Nanobody edits against a Chloroflexota nucleotidyltransferase

The target is a nucleotidyltransferase from an unclassified Chloroflexota bacterium. Its site is mostly helical, with some strand and loop, and mixes hydrophobic and charged side chains.

Target sequence: MKKEKIAESNLSLVQKFKQRLSAITGDVQIILFGSTARGDATEGSDIDICIIVPNLDRNIRDIILEIAWELSFEGGRVIAPVIVERKEIETGLLRFSPFFQTVTKEGIRV

Starting binder, a 121-residue nanobody: QVQLVESGGGLVQAGGSLRLSCAASGRNLSSDSTGWFRQAPGKEREFVAVVSRILGFTDYAHSVKGRFTISRDNAKNTVYLQMNSLKPEDTAVYYCAVRSLLSPSSRPFYWGQGTQVTVSS

Here is the predicted structure of the unmutated complex.
């Protein structure tokens, strides 16, 4: 019961993240993974998200990290983003990563 | 032109360690993901480890996780694979790879020549 409220609160925060990031780039995918996605998050758990962007450079990375800091502060929970360029997981070397294979297959699309 | 040169392979006893190097020219390794793969005789080439560009995210095949560590030295334009607690089943030719500079392409990866690692029991 308390875990359900934590999961709902965490998802709401991630939806705000997507909303802010989409205002800057309109072709972003966010996948929730880790304890929140498994349903075993606690108040002390990080919110783990995988952010898939069409083009990744240092500017986009910095924007994402800034949004993560802002929303972590607002929500009182640490948002831990893993940032990847879409073609790295579709056709590049990260498609062989067990982590990205699991996240893309089993994570919760936001 | 991209060239990748692996080195550091050799014969080692089980339980031992080796550090492989992948030196690149014609490509800045910090600009793209770099991976290590291996191929044992009679087997398909399999994924070992990857380090991503920009954030340096790392991941490993389940069979080597906890024993192998991939790292990147941007100043030397070199990617390393530190292999600890080696087992006979780690015996293979090890290759590094990077994504093709221009996508999409019929050649999605550039590969090095490979370096032999042999682990004796």
């Amino acid at each position: 019961m308390k875990k359900e409220k934590i999961a709902e609160s965490n998802l709401s925060l991630v939806q705000k993240f997507k909303q802010r990031l989409s205002a800057i780039t309109g072709d972003v995918q966010i996948i929730l993974f880790g304890s929140t996605a498994r349903g075993d998050a606690t108040e002390g758990s990080d919110i783990d998200i995988c952010i898939i962007v069409p083009n990744l450079d240092r500017n986009i990375r910095d924007i994402i990290l800034e949004i993560a800091w802002e929303l972590s502060f607002e929500g009182g929970r640490v948002i831990a983003p893993v940032i990847v360029e879409r073609k790295e997981i579709e056709t590049g070397l990260l498609r062989f990563s067990p982590f990205f294979q699991t996240v893309t297959k089993e994570g919760i699309r936001v | 032109q991209v060239q990748l040169v692996e080195s550091g392979g050799g014969l080692v006893q089980a339980g031992g360690s080796l550090r492989l190097s992948c030196a690149a020219s014609g490509r800045n390794l910090s600009s793209d993901s770099t991976g290590w793969f291996r191929q044992a005789p009679g087997k398909e080439r399999e994924f070992v480890a990857v380090v991503s560009r920009i954030l340096g995210f790392t991941d490993y095949a389940h069979s080597v996780k906890g024993r192998f560590t991939i790292s990147r030295d941007n100043a030397k334009n070199t990617v390393y694979l530190q292999m600890n607690s080696l087992k006979p089943e780690d015996t293979a030719v090890y290759y590094c790879a990077v994504r093709s500079l221009l996508s999409p392409s019929s050649r999605p990866f550039y590969w090095g020549q490979g370096t032999q690692v042999t682990v004796s029991s």

All structures, and all calls on whether an edit helps, hurts or preserves binding, are computed rather than measured. Numbering runs sequentially along each chain, not by an antibody scheme. Target residues are labelled as such, and all others are the binder's. Each variant is made from the best design so far, the parent.

Variant R99K, predicted affinity: flat. In CDR3, R99 sits near the like charge of target K87. Lysine instead rests against target L93, while L101 picks up target K87 and E88. Swapping one positive side chain for another shifts contacts without a net gain, and the parent stays.

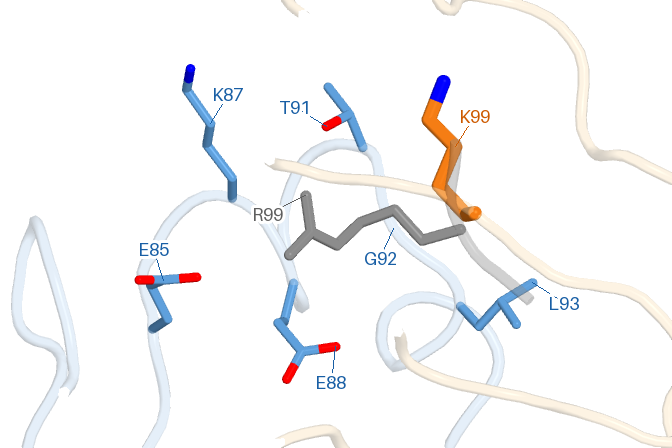
R99K among target K87, E88, T91 and L93, with the old side chain gray, the new one orange and the target blue. Dashes in these pictures mark polar contacts in a single prediction; the discussion ignores those that don't recur across predictions.

The G35S edit is predicted to underperform the parent by a wide margin. G35 in CDR1 only grazes target L93, and with serine no reliable pose emerges. There may be no room for a side chain here, so glycine stays.

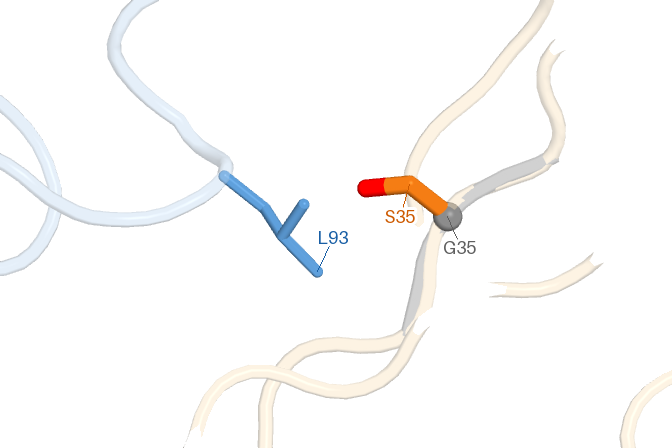
G35S near target L93, overlaid on the parent's pose.

One would expect the R53Q, D59E variant to bind far more weakly than the parent. In CDR2, R53 forms a salt bridge with target E85 and hydrogen bonds to the target L56 backbone. D59 hydrogen bonds to target S97 and the target F99 backbone. Glutamine removes a charge and glutamate adds length, so either could explain why the complex cannot be placed confidently. Both are dropped.

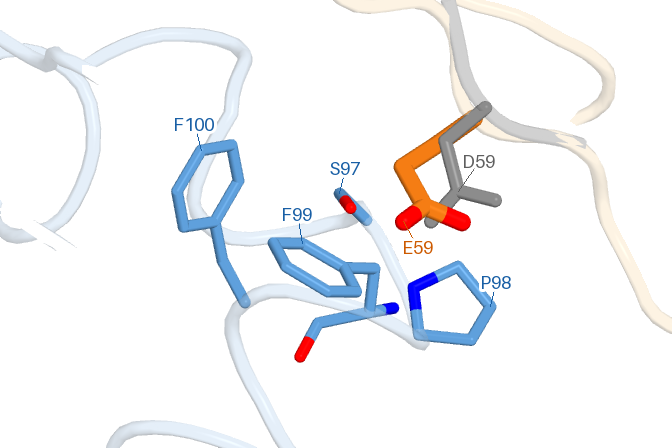
D59E beside target S97 to F100, overlaid on the parent's pose.

Variant G35D with R99Q, predicted affinity: sharply down. Glutamine removes the positive charge near target K87, but aspartate puts a charge beside hydrophobic target L93, and no dependable pose results. G35S makes position 35 the likelier culprit, though R99Q is not tested alone. Neither is kept.

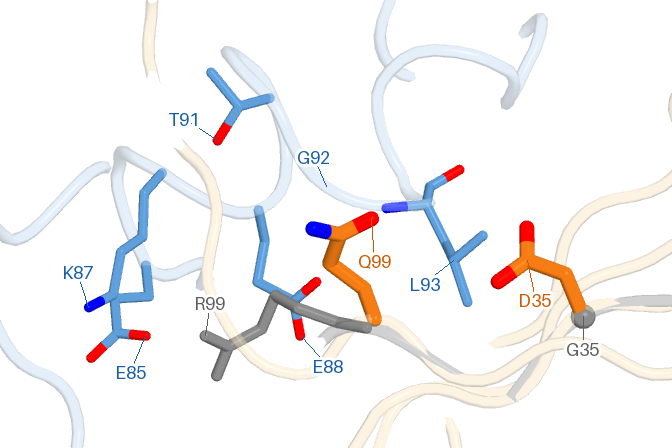
R99Q and G35D near target K87 and L93, overlaid on the parent's pose.

The A97I edit matches the parent in predicted binding. At the base of CDR3, isoleucine presses on target L93, which alanine hardly reaches, but framework F37 loses its own contact with that leucine. One hydrophobic contact seems to replace another, and alanine stays.

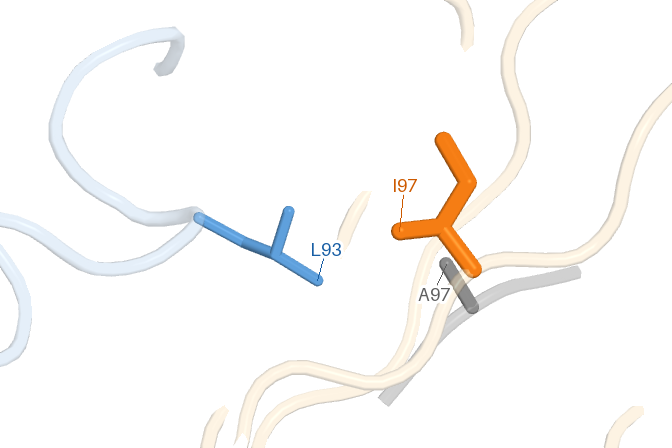
A97I next to target L93.

One would expect the R53D, L55D variant to bind much more weakly than the parent. R53D reverses the charge facing target E85, and L55D puts an acid where leucine lies against target R61 and I83. The pose is uncertain, so repulsion from the target's acidic patch is only a plausible reading. The parent stands.

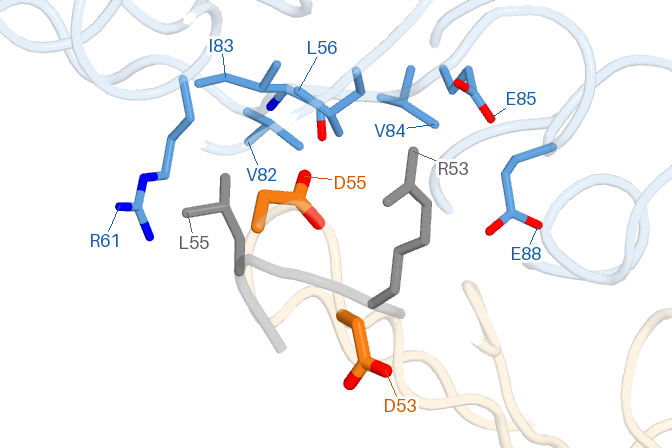
L55D and R53D near target R61, I83, E85 and E88, overlaid on the parent's pose.

Variant T34N with R107A, predicted affinity: up. Position 34 in CDR1 skims target L93 before and after, and position 107 in CDR3 has no lasting contact either way. Elsewhere, R53 gains a backbone hydrogen bond to target E88, H62 meets target P98, and R99 settles on target L93. The like-charge pairings of D32 with target E88 and R99 with target K87 disappear. The benefit looks indirect and cannot be assigned to either edit. Both carry forward.

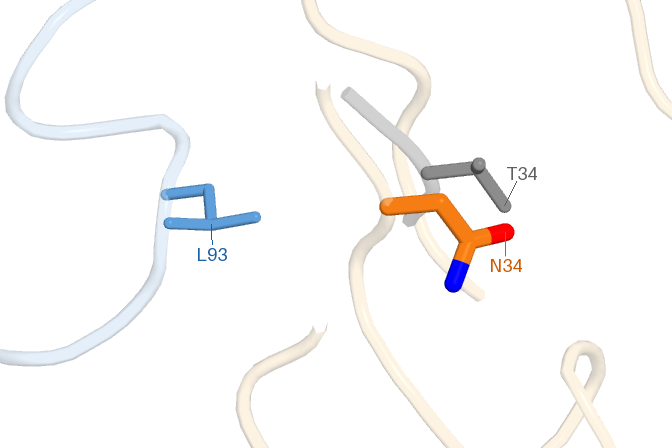
T34N next to target L93.

The pair S103D and S105T is predicted to perform about as well as the parent. These CDR3 serines lightly touch target K87 and T91 respectively, and their replacements hold no stable contact. R53 trades its backbone hydrogen bond to target E88 for a bond to the target L56 backbone. Neither serine seems essential here, and the parent is unchanged.

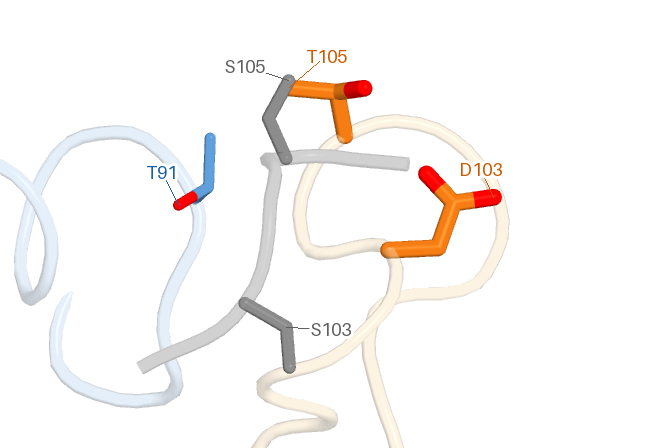
S105T and S103D with target T91.

One would expect the D59V variant to bind far more weakly than the parent. Valine cannot reproduce aspartate's hydrogen bonds to target S97 and the target F99 backbone, and no convincing pose remains. As a single edit, it points to D59 as a polar anchor. Aspartate stays.

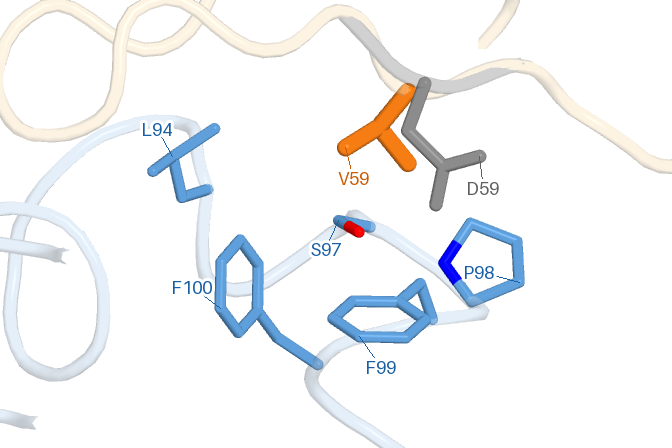
D59V near target L94 and S97 to F100, overlaid on the parent's pose.

Variant R99Y, predicted affinity: up. Arginine contacts target L93, whereas tyrosine spreads across target T91, G92 and L93 and hydrogen bonds to that threonine. L101 also reaches target E85. A neutral ring probably covers this surface better than flexible, positive arginine or lysine. This variant becomes the parent.

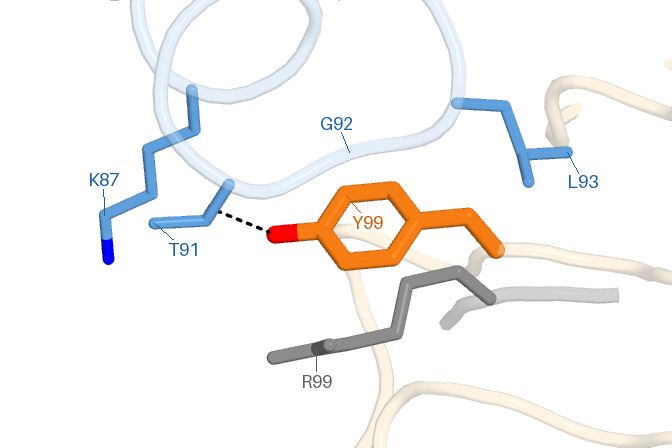
R99Y with target K87, T91, G92 and L93.

Together, V50I and L101V fall far short of the parent in predicted binding. Position 50 in CDR2 still sits on target L93 and L94, and position 101 in CDR3 still meets target E85, K87 and E88. The contacts do not explain the drop. Both edits are discarded.

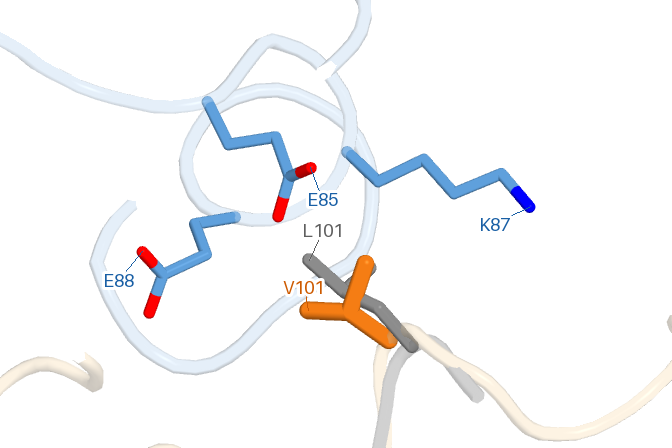
L101V beside target E85, K87 and E88.

One would expect the S106P variant to bind about as tightly as the parent. Neither residue at this CDR3 position engages the target consistently, though L101 loses target E85. The loop appears to tolerate proline in this background, but the edit is not adopted.

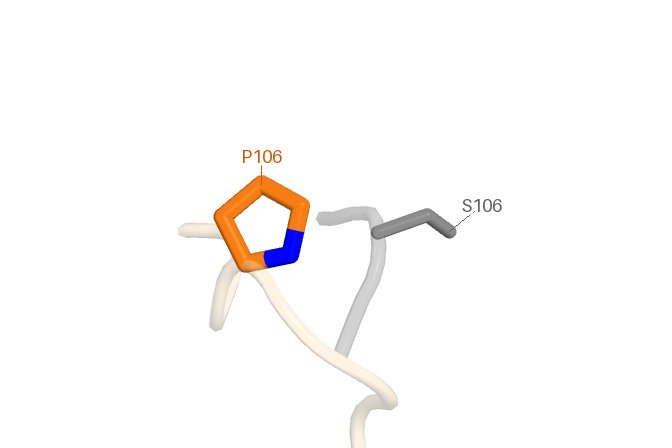
S106P with the parent overlaid on the variant's pose and no target residue close enough to draw.

Variant L55G with F109P, predicted affinity: up. L55 gives up packing on target L56, R61 and I83, leaving glycine just brushing the arginine. In CDR3, F109 gives up target G92 and L93. In return, S33 in CDR1 nestles against target L93 and hydrogen bonds to its backbone, and R53 regains its backbone bond to target E88. Less bulk may let the loops seat better, though the two effects are not separated. Both edits enter the parent.

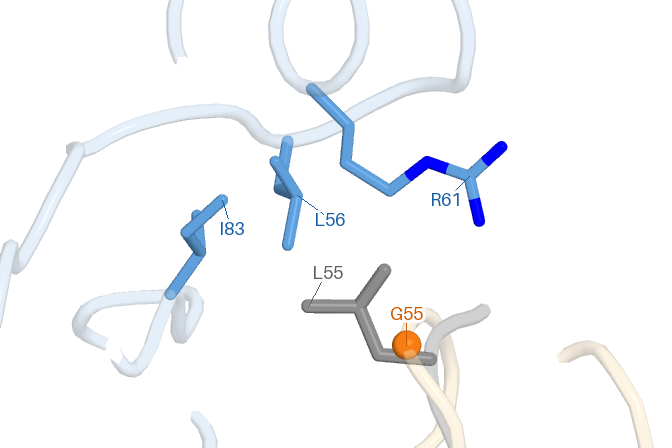
L55G with target L56, R61 and I83.

On this parent, S106P is predicted to underperform. Proline now touches target T91, but S105 loses that contact and L101 loses its backbone hydrogen bond to target K87. The same edit was neutral earlier, which suggests that CDR3, now carrying P109, has less freedom to absorb another rigid residue. Serine stays.

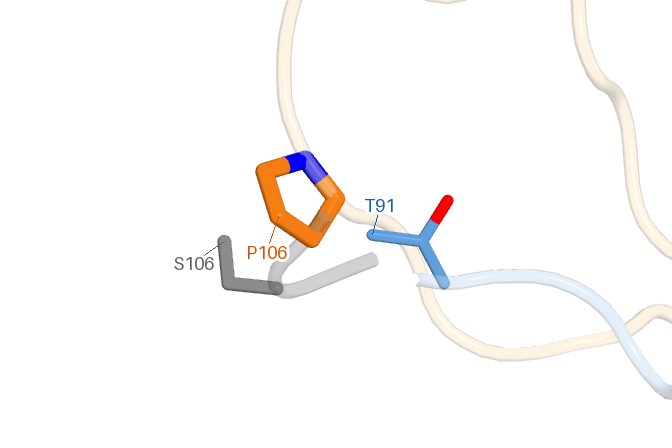
S106P next to target T91.

One would expect the N34S, F57S variant to bind far more weakly than the parent. F57 in CDR2 lies against a hydrophobic cluster of target V82, L94, F99 and F100. Serine holds none of it, and the binder adopts a different pose. N34 has only a glancing contact with target L93 to lose, so the missing ring is the likelier cause, though not isolated. Neither edit is kept.

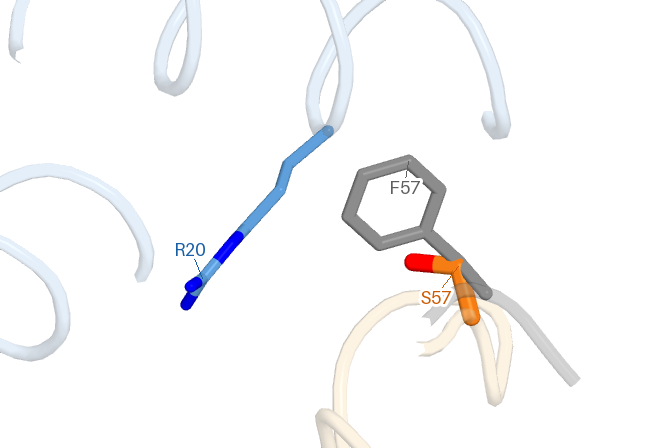
F57S with target R20, the parent overlaid on the variant's pose.

Variant L101T with S105R, predicted affinity: down. Threonine gains a hydrogen bond to target E85 but lacks leucine's backbone bond to target K87 and its packing on target E88. R105 leaves target T91, and S33 loses hold of target L93. The new bond apparently does not repay these losses, and the parent stands.

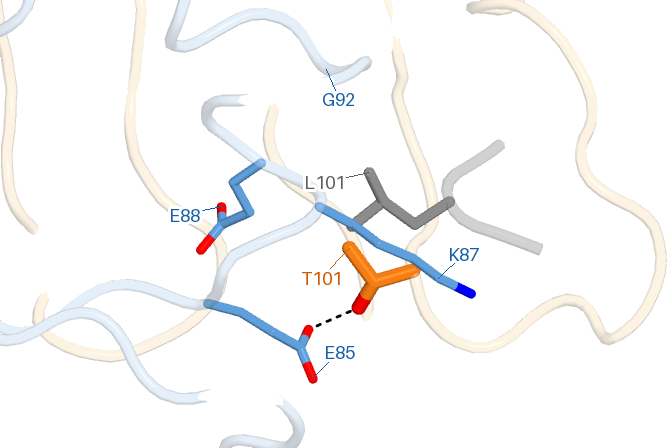
L101T among target E85, K87, E88 and G92.

The F57W edit trails the parent in predicted binding. Tryptophan touches the same target residues, V82, L94, F99 and F100, so the contacts alone give no reason. The larger ring may simply fit less well. Phenylalanine stays.

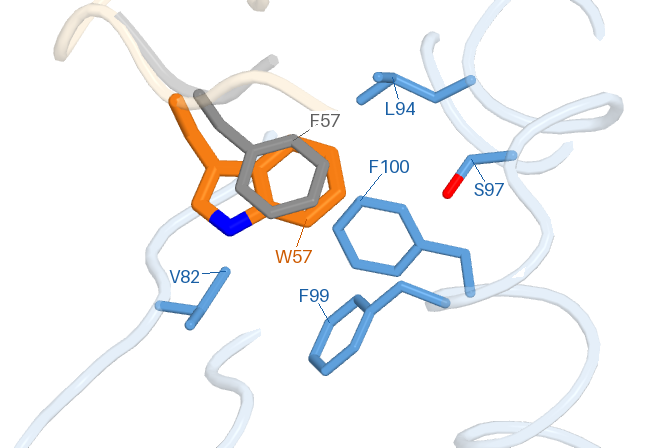
F57W with target V82, L94, F99 and F100.

One would expect the V51L, S52T variant to bind more weakly than the parent. In CDR2, position 51 loses a faint contact with target E88, while T52 now leans on that glutamate. R53 loses its backbone bond to the same residue, and S33 comes off target L93. The added bulk may displace these neighbours. Both edits are dropped.

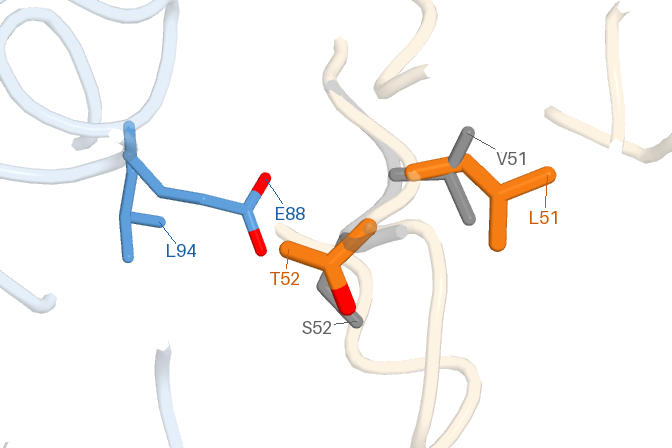
S52T and V51L near target E88 and L94.

Variant N34Y with G55A, predicted affinity: flat. Tyrosine, like asparagine, scarcely reaches target L93, while alanine finds target I83. S52 gains target L94 and I54 gains target R58, but the hydrogen bonds from S33 to target L93 and L101 to target K87 go. Gains and losses seem to cancel, and the parent stays.

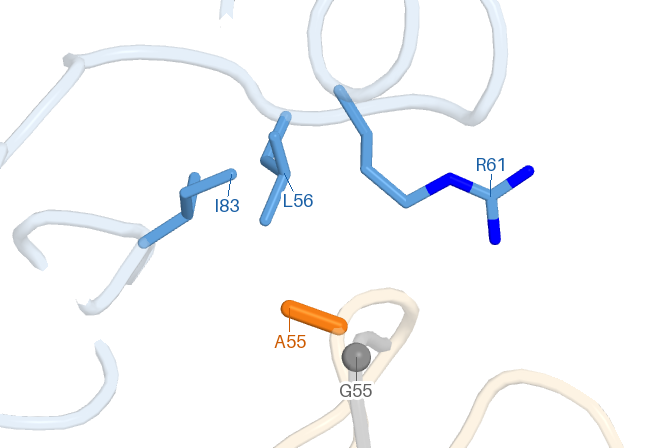
G55A with target L56, R61 and I83.

The best design overall carries T34N, L55G, R99Y, R107A and F109P. It is predicted to bind far better than the start, with a confidently modelled interface.

Final sequence: QVQLVESGGGLVQAGGSLRLSCAASGRNLSSDSNGWFRQAPGKEREFVAVVSRIGGFTDYAHSVKGRFTISRDNAKNTVYLQMNSLKPEDTAVYYCAVYSLLSPSSAPPYWGQGTQVTVSS

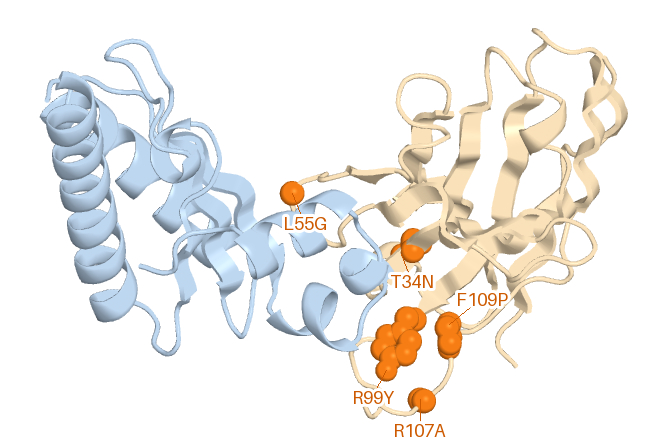
The final complex, with the target pale blue, the binder pale orange and side chains that differ from the start as orange spheres.

The predictions favor a binder that covers the target's hydrophobic stretch with well-fitted nonpolar side chains. Framework F37 and F47 share target F96, V50 meets target L93 and L94, and F57 lies against target V82, L94, F99 and F100, where phenylalanine does better than tryptophan. Position 99 favors tyrosine over target T91 to L93, with L101 against target K87 and E88.

Around that packing, the predictions favor a positive R53 facing target E85, a short acidic D59 bonding to target S97 and the target F99 backbone, and a small polar S33 at the target L93 backbone. Bulk is dispensable at 55 and 109, at least when removed together. The changes to avoid are a side chain at 35, loss of the R53 or D59 anchors, resizing F57, and proline at 106 alongside P109. Even conservative swaps at 50 to 52 and 101, tried only in pairs, lower predicted binding.